Scientist: The target is a DUF2147 domain-containing protein from Terriglobus: MKRFFLVAALVCASSSLFAQAPSDIAGTWTTQTEVQGIAVNETCHMTETADGVLGGICETSGGKFKLTGKVAGTSVNFSHPANYQQEDMTVSFFGKLDEPTSITGSVDIQPLNAGGAFAMKKVGK

The starting nanobody, numbered sequentially, is: QVQLQESGGGLVQAGGSLRLSCAASGNTSGTKYYGWYRQAPGKEREFVAAIFRTGSLFYADSVKGRFTISRDNAKNTVYLQMNSLKPEDTAVYYCASSGGGYWGQGTQVTVSS

This is the structural model for those sequences.
Amino acid sequence: MKRFFLVAALVCASSSLFAQAPSDIAGTWTTQTEVQGIAVNETCHMTETADGVLGGICETSGGKFKLTGKVAGTSVNFSHPANYQQEDMTVSFFGKLDEPTSITGSVDIQPLNAGGAFAMKKVGK
Amino acid sequence: QVQLQESGGGLVQAGGSLRLSCAASGNTSGTKYYGWYRQAPGKEREFVAAIFRTGSLFYADSVKGRFTISRDNAKNTVYLQMNSLKPEDTAVYYCASSGGGYWGQGTQVTVSS
Repeated sequence: MKRFFLVAALVCASSSLFAQAPSDIAGTWTTQTEVQGIAVNETCHMTETADGVLGGICETSGGKFKLTGKVAGTSVNFSHPANYQQEDMTVSFFGKLDEPTSITGSVDIQPLNAGGAFAMKKVGK
Repeated sequence: QVQLQESGGGLVQAGGSLRLSCAASGNTSGTKYYGWYRQAPGKEREFVAAIFRTGSLFYADSVKGRFTISRDNAKNTVYLQMNSLKPEDTAVYYCASSGGGYWGQGTQVTVSS
């Protein structure tokens, strides 16, 4: 009775992820706006997956909060928890990438249903 | 579930005062906050003021120092005291509560110069 050679084929999955369209959201973004009397002054450190899933952290006056969202074409939508005057809220950004370093759109603060415009600029990679 | 009824609107001269009331009925035990909103002709509805169950107060910048929101829990009623009124305060004022969809029918405020 002679020899089994078990060749353990280590299959290295080469992941050639298709590059998304030229949206380059990953990086550091800042906005300074006012939503119906509520200051929305933030620095967001965004990450982006190949599938356009956004993550990262927004630094606000009320603390640091994890963001979640999605990029689809020029559509950039994300939200994070927030704290204003010790009340828990959710800030949601509905944006469009105008240029590689500029996102503009609408922002909403729940549960107040307070809405306004925002402009967000990339300030770092 | 919660029913809201605004009252207290009317015609007032610039610099004058009005107090709006929002009477809540039905099951209010789950309400986290009450808010006042307004809509002028041709404009979108905008936030004015809110009072949270915790007592926290929020005001739109355009009304800070002139308007005061308050609540009488025994009466399930929220008030908006509006002082130093300006023509730009002319709008239909709406009360809302947490959970959305609890808008009242509104009360007209008209400020003449």

Colleague: Every structure and outcome here is a computed prediction, untested by experiment.

Scientist: The first step is T54S, in the binder's CDR2, where Thr54 hydrogen-bonds to the target's Glu87. What happens?

Colleague: It comes out level in the prediction, so the starting design remains the incumbent, the best so far. Serine keeps the bond, suggesting that the hydroxyl matters more than threonine's methyl.

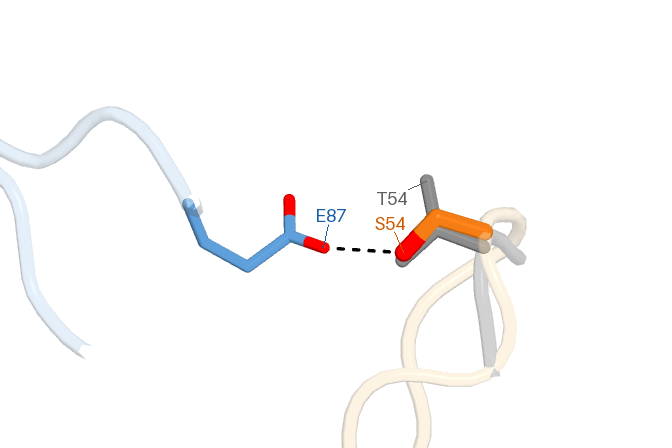
T54S beside target Glu87, with the old side chain gray, the new one orange and target residues blue. Dashes in these pictures mark polar contacts in a single prediction; the description keeps to bonds found in a majority of the models.

Scientist: What about S56D with L57W? Ser56 bonds to and rests against target Glu87, while Leu57's backbone bonds to target Gln85.

Colleague: The pair comes out far behind, with no reliable binding pose predicted. Aspartate would put a negative charge beside Glu87, which may repel it, but the bulky tryptophan could also contribute.

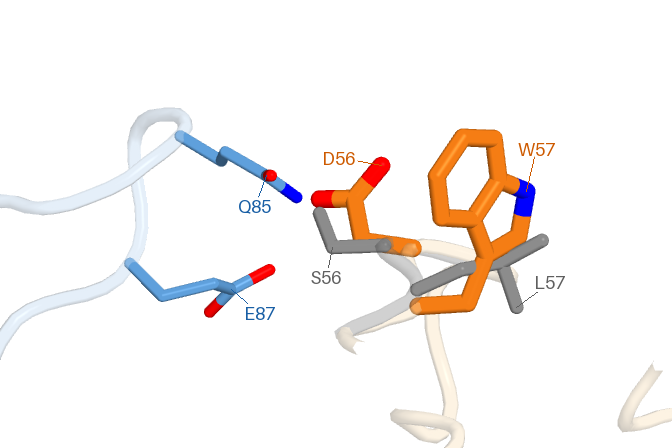
S56D and L57W overlaid on the earlier pose, with target Gln85 and Glu87.

Scientist: Next is F52A. In CDR2, Phe52 lies against the target's Glu87, Met89, Pro111 and Leu112.

Colleague: The prediction puts it far behind and cannot place the binder with confidence. Alanine is probably too small to cover that largely hydrophobic patch.

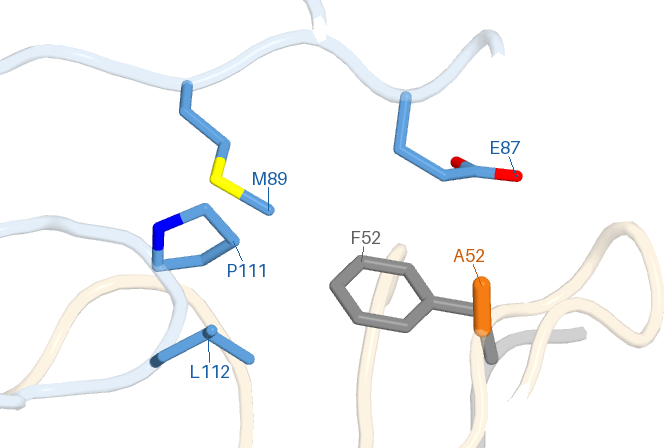
F52A with target Glu87, Met89, Pro111 and Leu112.

Scientist: And S56Y, replacing the serine that bonds to target Glu87?

Colleague: It falls far behind, without a dependable pose. Tyrosine has a hydroxyl too, but its ring likely carries it too far out to make the same bond.

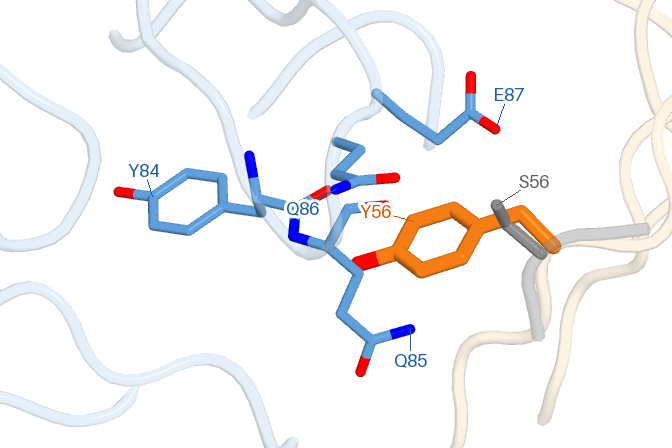
S56Y overlaid on the earlier pose, with target Tyr84, Gln85, Gln86 and Glu87.

Scientist: In CDR1, take T31V with Y33L. Thr31 has no lasting target contact. Tyr33 touches target Pro111 and Leu112 and hydrogen-bonds to Pro111's backbone.

Colleague: This comes out far ahead in the prediction and becomes the incumbent. Leu33 gives up the bond but keeps both packing partners, while Val31 makes no steady contact. Elsewhere, binder Lys32 bonds to target Asp88's backbone, and the framework's Tyr37 and Phe47 gain packing against target Asn113 and Leu112, respectively. Leucine may let the surfaces fit more closely, though neither replacement is isolated.

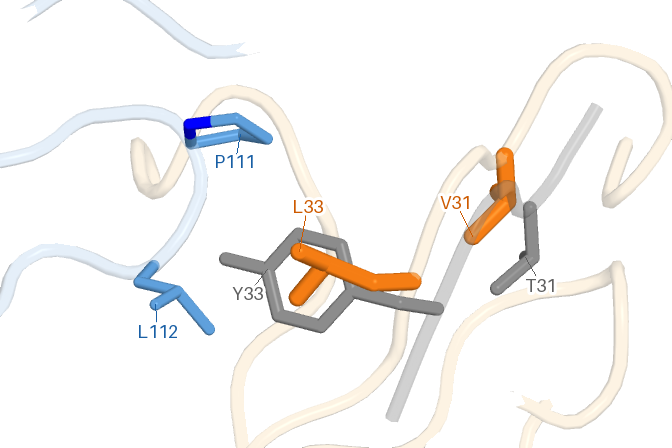
Y33L and T31V with target Pro111 and Leu112.

Scientist: From there, L33I with F58Y? Leu33 meets target Pro111 and Leu112, and CDR2's Phe58 meets target Ile38, Tyr84, Gln85, Glu87, Met89 and Leu112.

Colleague: Together they land far behind, and the pose becomes uncertain. Isoleucine branches nearer the backbone and tyrosine adds a polar group, so either might disturb a close fit.

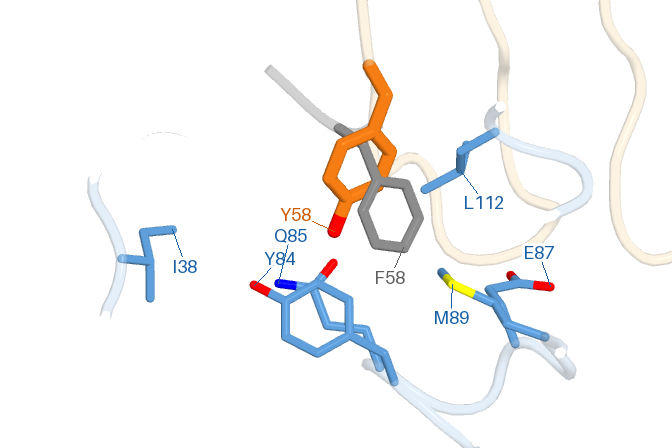
F58Y with target Ile38, Tyr84, Gln85, Glu87, Met89 and Leu112.

Scientist: Suppose those same two residues, with the same contacts, undergo L33S and F58L.

Colleague: That variant is far behind too, with no trustworthy placement. Both side chains shrink, plausibly leaving target Leu112 poorly covered, but their effects cannot be separated here.

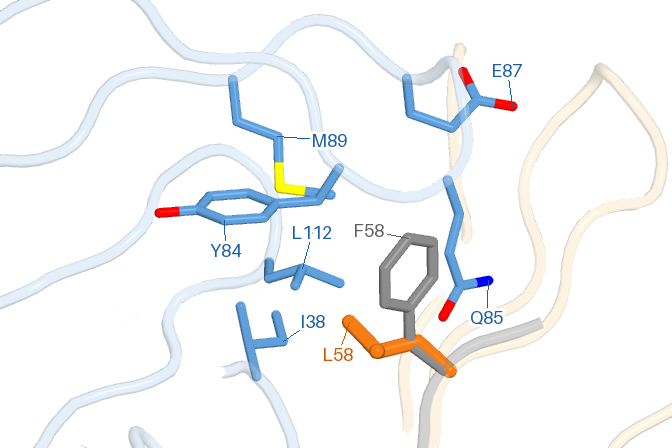
F58L overlaid on the earlier pose, with target Ile38, Tyr84, Gln85, Glu87, Met89 and Leu112.

Scientist: How does R53K fare? Arg53 is in CDR2 but has no persistent target contact.

Colleague: The prediction is about even, and the incumbent stays. Lysine keeps the positive charge and likewise stays clear of the target, so little changes at the interface.

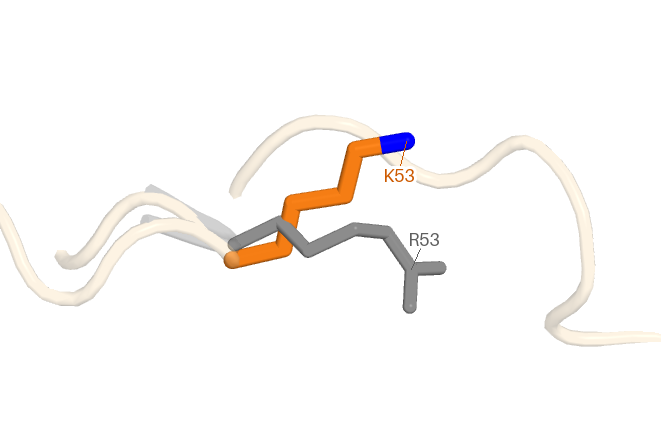
R53K, with no target residue near enough to draw.

Scientist: Now F58I, replacing the ring that spans target Ile38, Tyr84, Gln85, Glu87, Met89 and Leu112.

Colleague: It comes out far behind. Ile58 reaches only Tyr84, Gln85 and Leu112. Binder Lys32 loses its bond, Phe52 leaves target Met89, Phe47 trades target Ala114 for Ile38, and Glu46 meets target Gln36. Being hydrophobic seems insufficient here: without the broad ring, the interface shifts.

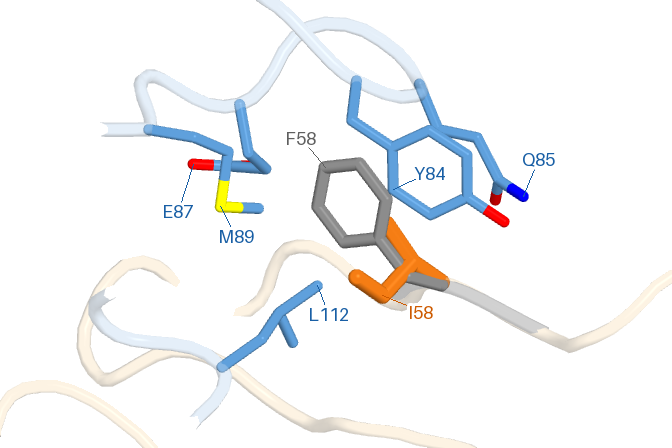
F58I, the old binder overlaid on the new pose, with target Tyr84, Gln85, Glu87, Met89 and Leu112.

Scientist: What does T54N do? In the incumbent, Thr54 both bonds to and presses against target Glu87.

Colleague: It drops far behind in the prediction, and no firm pose emerges. Asparagine can donate a hydrogen bond, but its longer amide probably misses the geometry that serine and threonine offer.

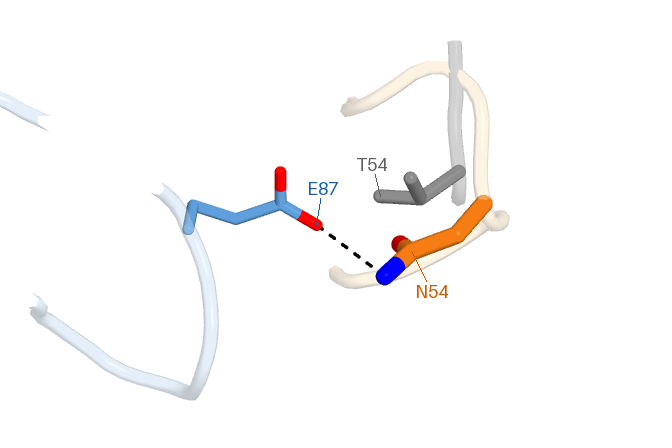
T54N beside target Glu87.

Scientist: Consider F52L with Y59L. Phe52 covers target Glu87, Met89, Pro111 and Leu112, whereas Tyr59 only grazes target Gln36 and Gly37.

Colleague: The pair ends up far behind, its placement unresolved. Losing the ring at 52 is a plausible cause, given the alanine result, though Y59L may share responsibility.

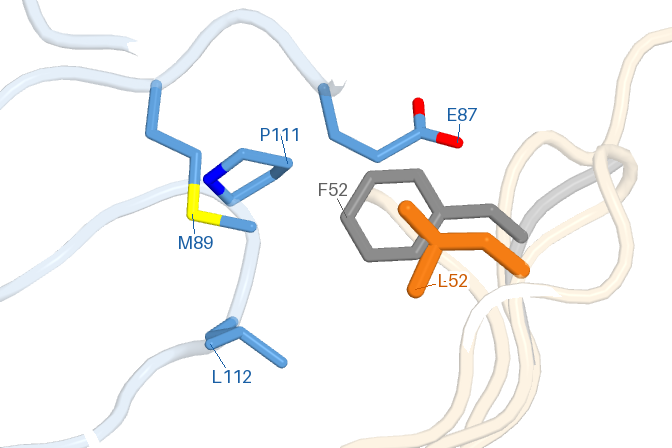
F52L with target Glu87, Met89, Pro111 and Leu112.

Scientist: And F52H, putting a different ring against that same patch?

Colleague: Histidine comes out far behind, also lacking a credible pose. It is smaller and more polar, which likely suits the target's Met89, Pro111 and Leu112 poorly.

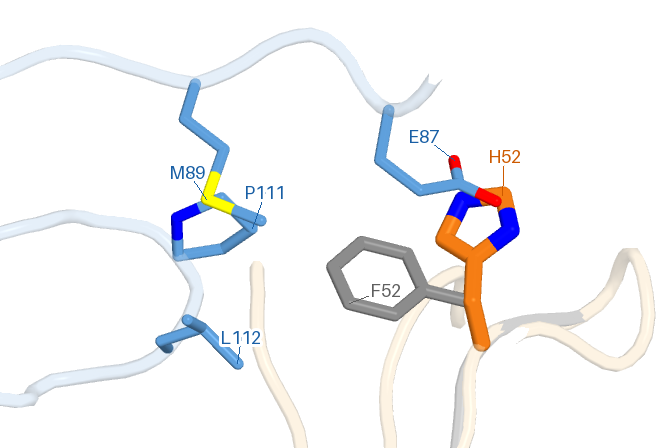
F52H overlaid on the earlier pose, with target Glu87, Met89, Pro111 and Leu112.

Scientist: Then L57T, where the binder's backbone bonds to target Gln85?

Colleague: It roughly ties with the incumbent and is not kept. Thr57 makes the same bond, which presumably depends little on this difference in side chain.

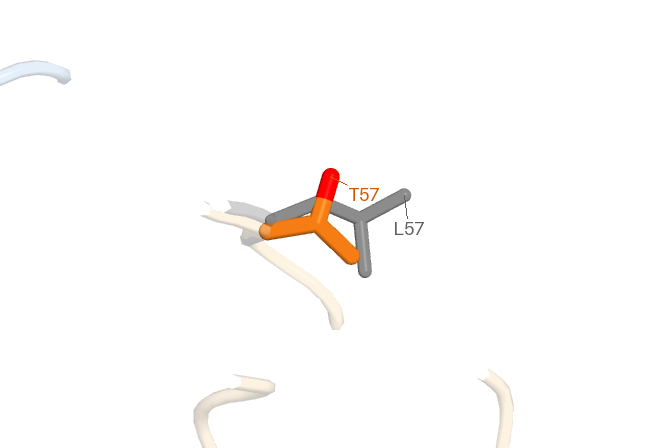
L57T, with no target residue close enough to show.

Scientist: What about L33S alone, replacing the leucine against target Pro111 and Leu112?

Colleague: That comes out behind in the prediction. Ser33 merely brushes Pro111, and binder Lys32 loses its bond to target Asp88. A small polar residue apparently cannot supply leucine's hydrophobic packing.

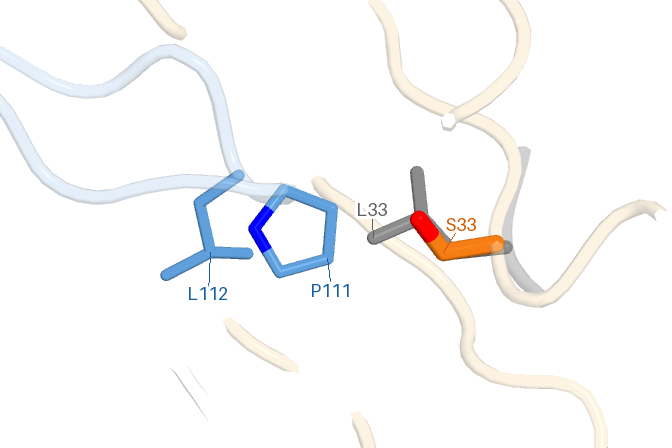
L33S with target Pro111 and Leu112.

Scientist: In CDR3, the replacement is S98N. Ser98 makes only glancing contact with target Pro111.

Colleague: The prediction puts it ahead, making it the incumbent. Asn98 still hardly meets Pro111, but the backbone of neighboring Gly99 now bonds to target Asn113, while binder Lys32's bond disappears. The benefit may be indirect, through the shape of the loop.

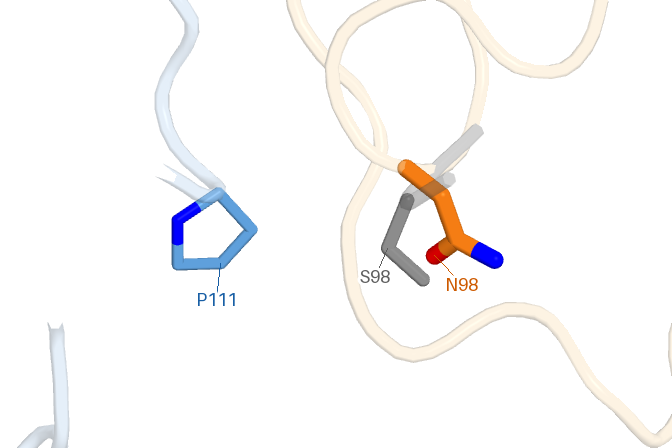
S98N beside target Pro111.

Scientist: Next, F58W with Y59F. Phe58 still spans target Ile38, Tyr84, Gln85, Glu87, Met89 and Leu112, and Tyr59 skims target Gln36 and Gly37.

Colleague: They come out behind. Trp58 retains those partners and Phe59 grazes only Gln36, but binder Leu57 loses its backbone bond to Gln85. The larger ring may displace that backbone, although both replacements are candidates.

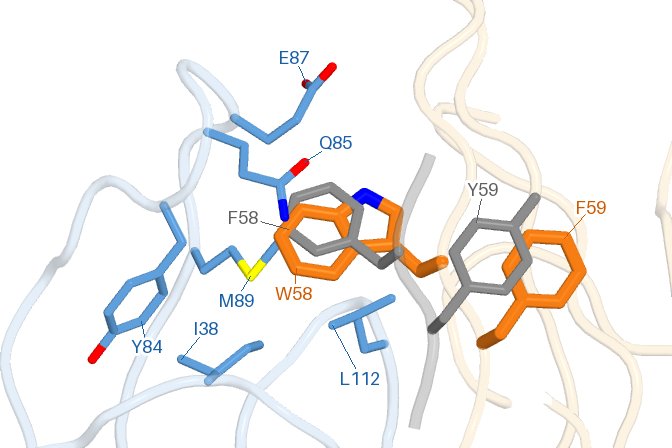
F58W and Y59F with target Ile38, Tyr84, Gln85, Glu87, Met89 and Leu112.

Scientist: And F58Y with Y59V, starting from those same contacts?

Colleague: This pair also trails in the prediction. Tyr58 hydrogen-bonds to target Tyr84's backbone and keeps the other packing partners, and Val59 lightly touches target Gln36 and Gly37. Again Leu57's bond goes, so the new bond may come at the expense of an existing one. Neither replacement is isolated.

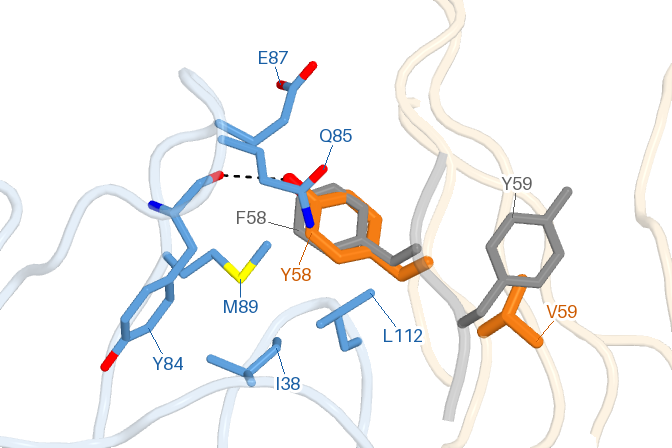
F58Y and Y59V with target Ile38, Tyr84, Gln85, Glu87, Met89 and Leu112.

Scientist: How does T54S do in this incumbent, where Thr54 still bonds to target Glu87?

Colleague: It comes out level and is not adopted. Ser54 preserves the bond, again pointing to a short hydroxyl side chain as the useful feature.

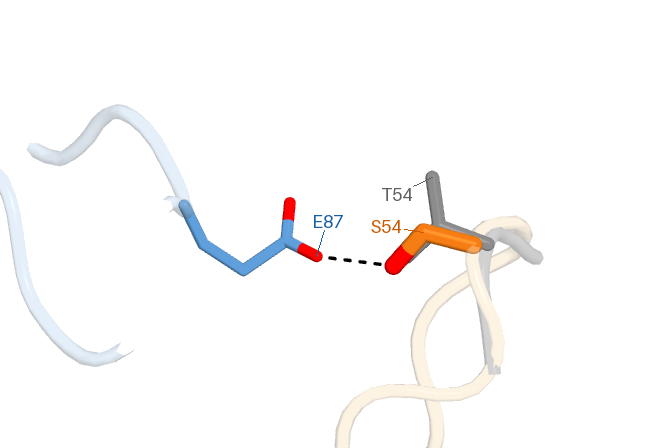
T54S next to target Glu87.

Scientist: Take L33S with G99A. Leu33 rests on target Pro111 and Leu112, and Gly99's backbone bonds to target Asn113.

Colleague: The prediction leaves them far behind. Ser33 has no steady contact, and Ala99 lies against Pro111 and Leu112 but lacks the Asn113 bond. L33S alone cost less in the previous incumbent, so losing glycine's flexibility may add to the damage.

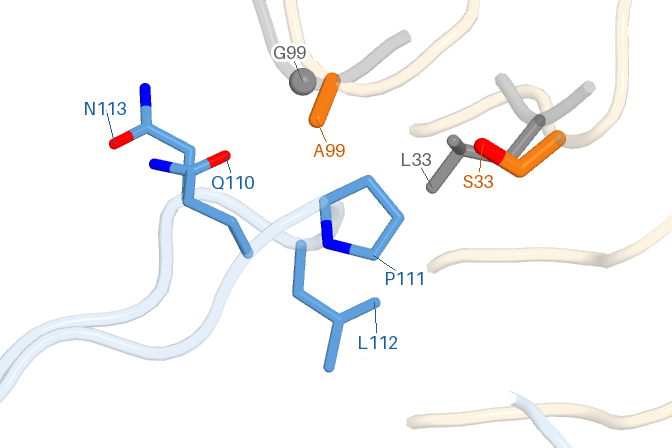
G99A and L33S with target Gln110, Pro111, Leu112 and Asn113.

Scientist: Which design is best overall?

Colleague: The one carrying T31V, Y33L and S98N comes out far ahead of the start, with a confidently predicted interface: QVQLQESGGGLVQAGGSLRLSCAASGNTSGVKLYGWYRQAPGKEREFVAAIFRTGSLFYADSVKGRFTISRDNAKNTVYLQMNSLKPEDTAVYYCASNGGGYWGQGTQVTVSS

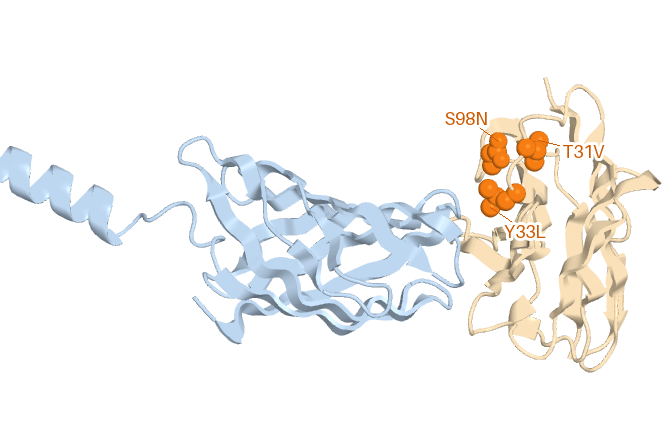
The final complex, target pale blue and binder pale orange, with side chains that differ from the start as orange spheres.

Scientist: So what does this target want from a binder?

Colleague: The predictions favor hydrophobic cover around the target's Met89, Pro111 and Leu112, supplied by phenylalanines at binder positions 52 and 58 and leucine at 33. They also favor short hydroxyl side chains facing target Glu87: threonine or serine at 54, and serine at 56. In CDR3, they prefer asparagine at 98 beside Gly99, whose backbone reaches target Asn113.

Binder Leu57 bonds through its backbone to target Gln85 and tolerates threonine, just as Arg53 tolerates lysine. The framework's Tyr37 and Phe47 hold target Leu112 and Gln36 through hydrogen bonds involving backbone atoms, though neither is varied.

The predictions disfavor smaller or more polar residues at 52, isoleucine at 58, serine at 33, and longer side chains at 54 or 56. An acid facing Glu87, other rings at 58 and alanine at 99 also look unfavorable, but that evidence comes only from paired replacements.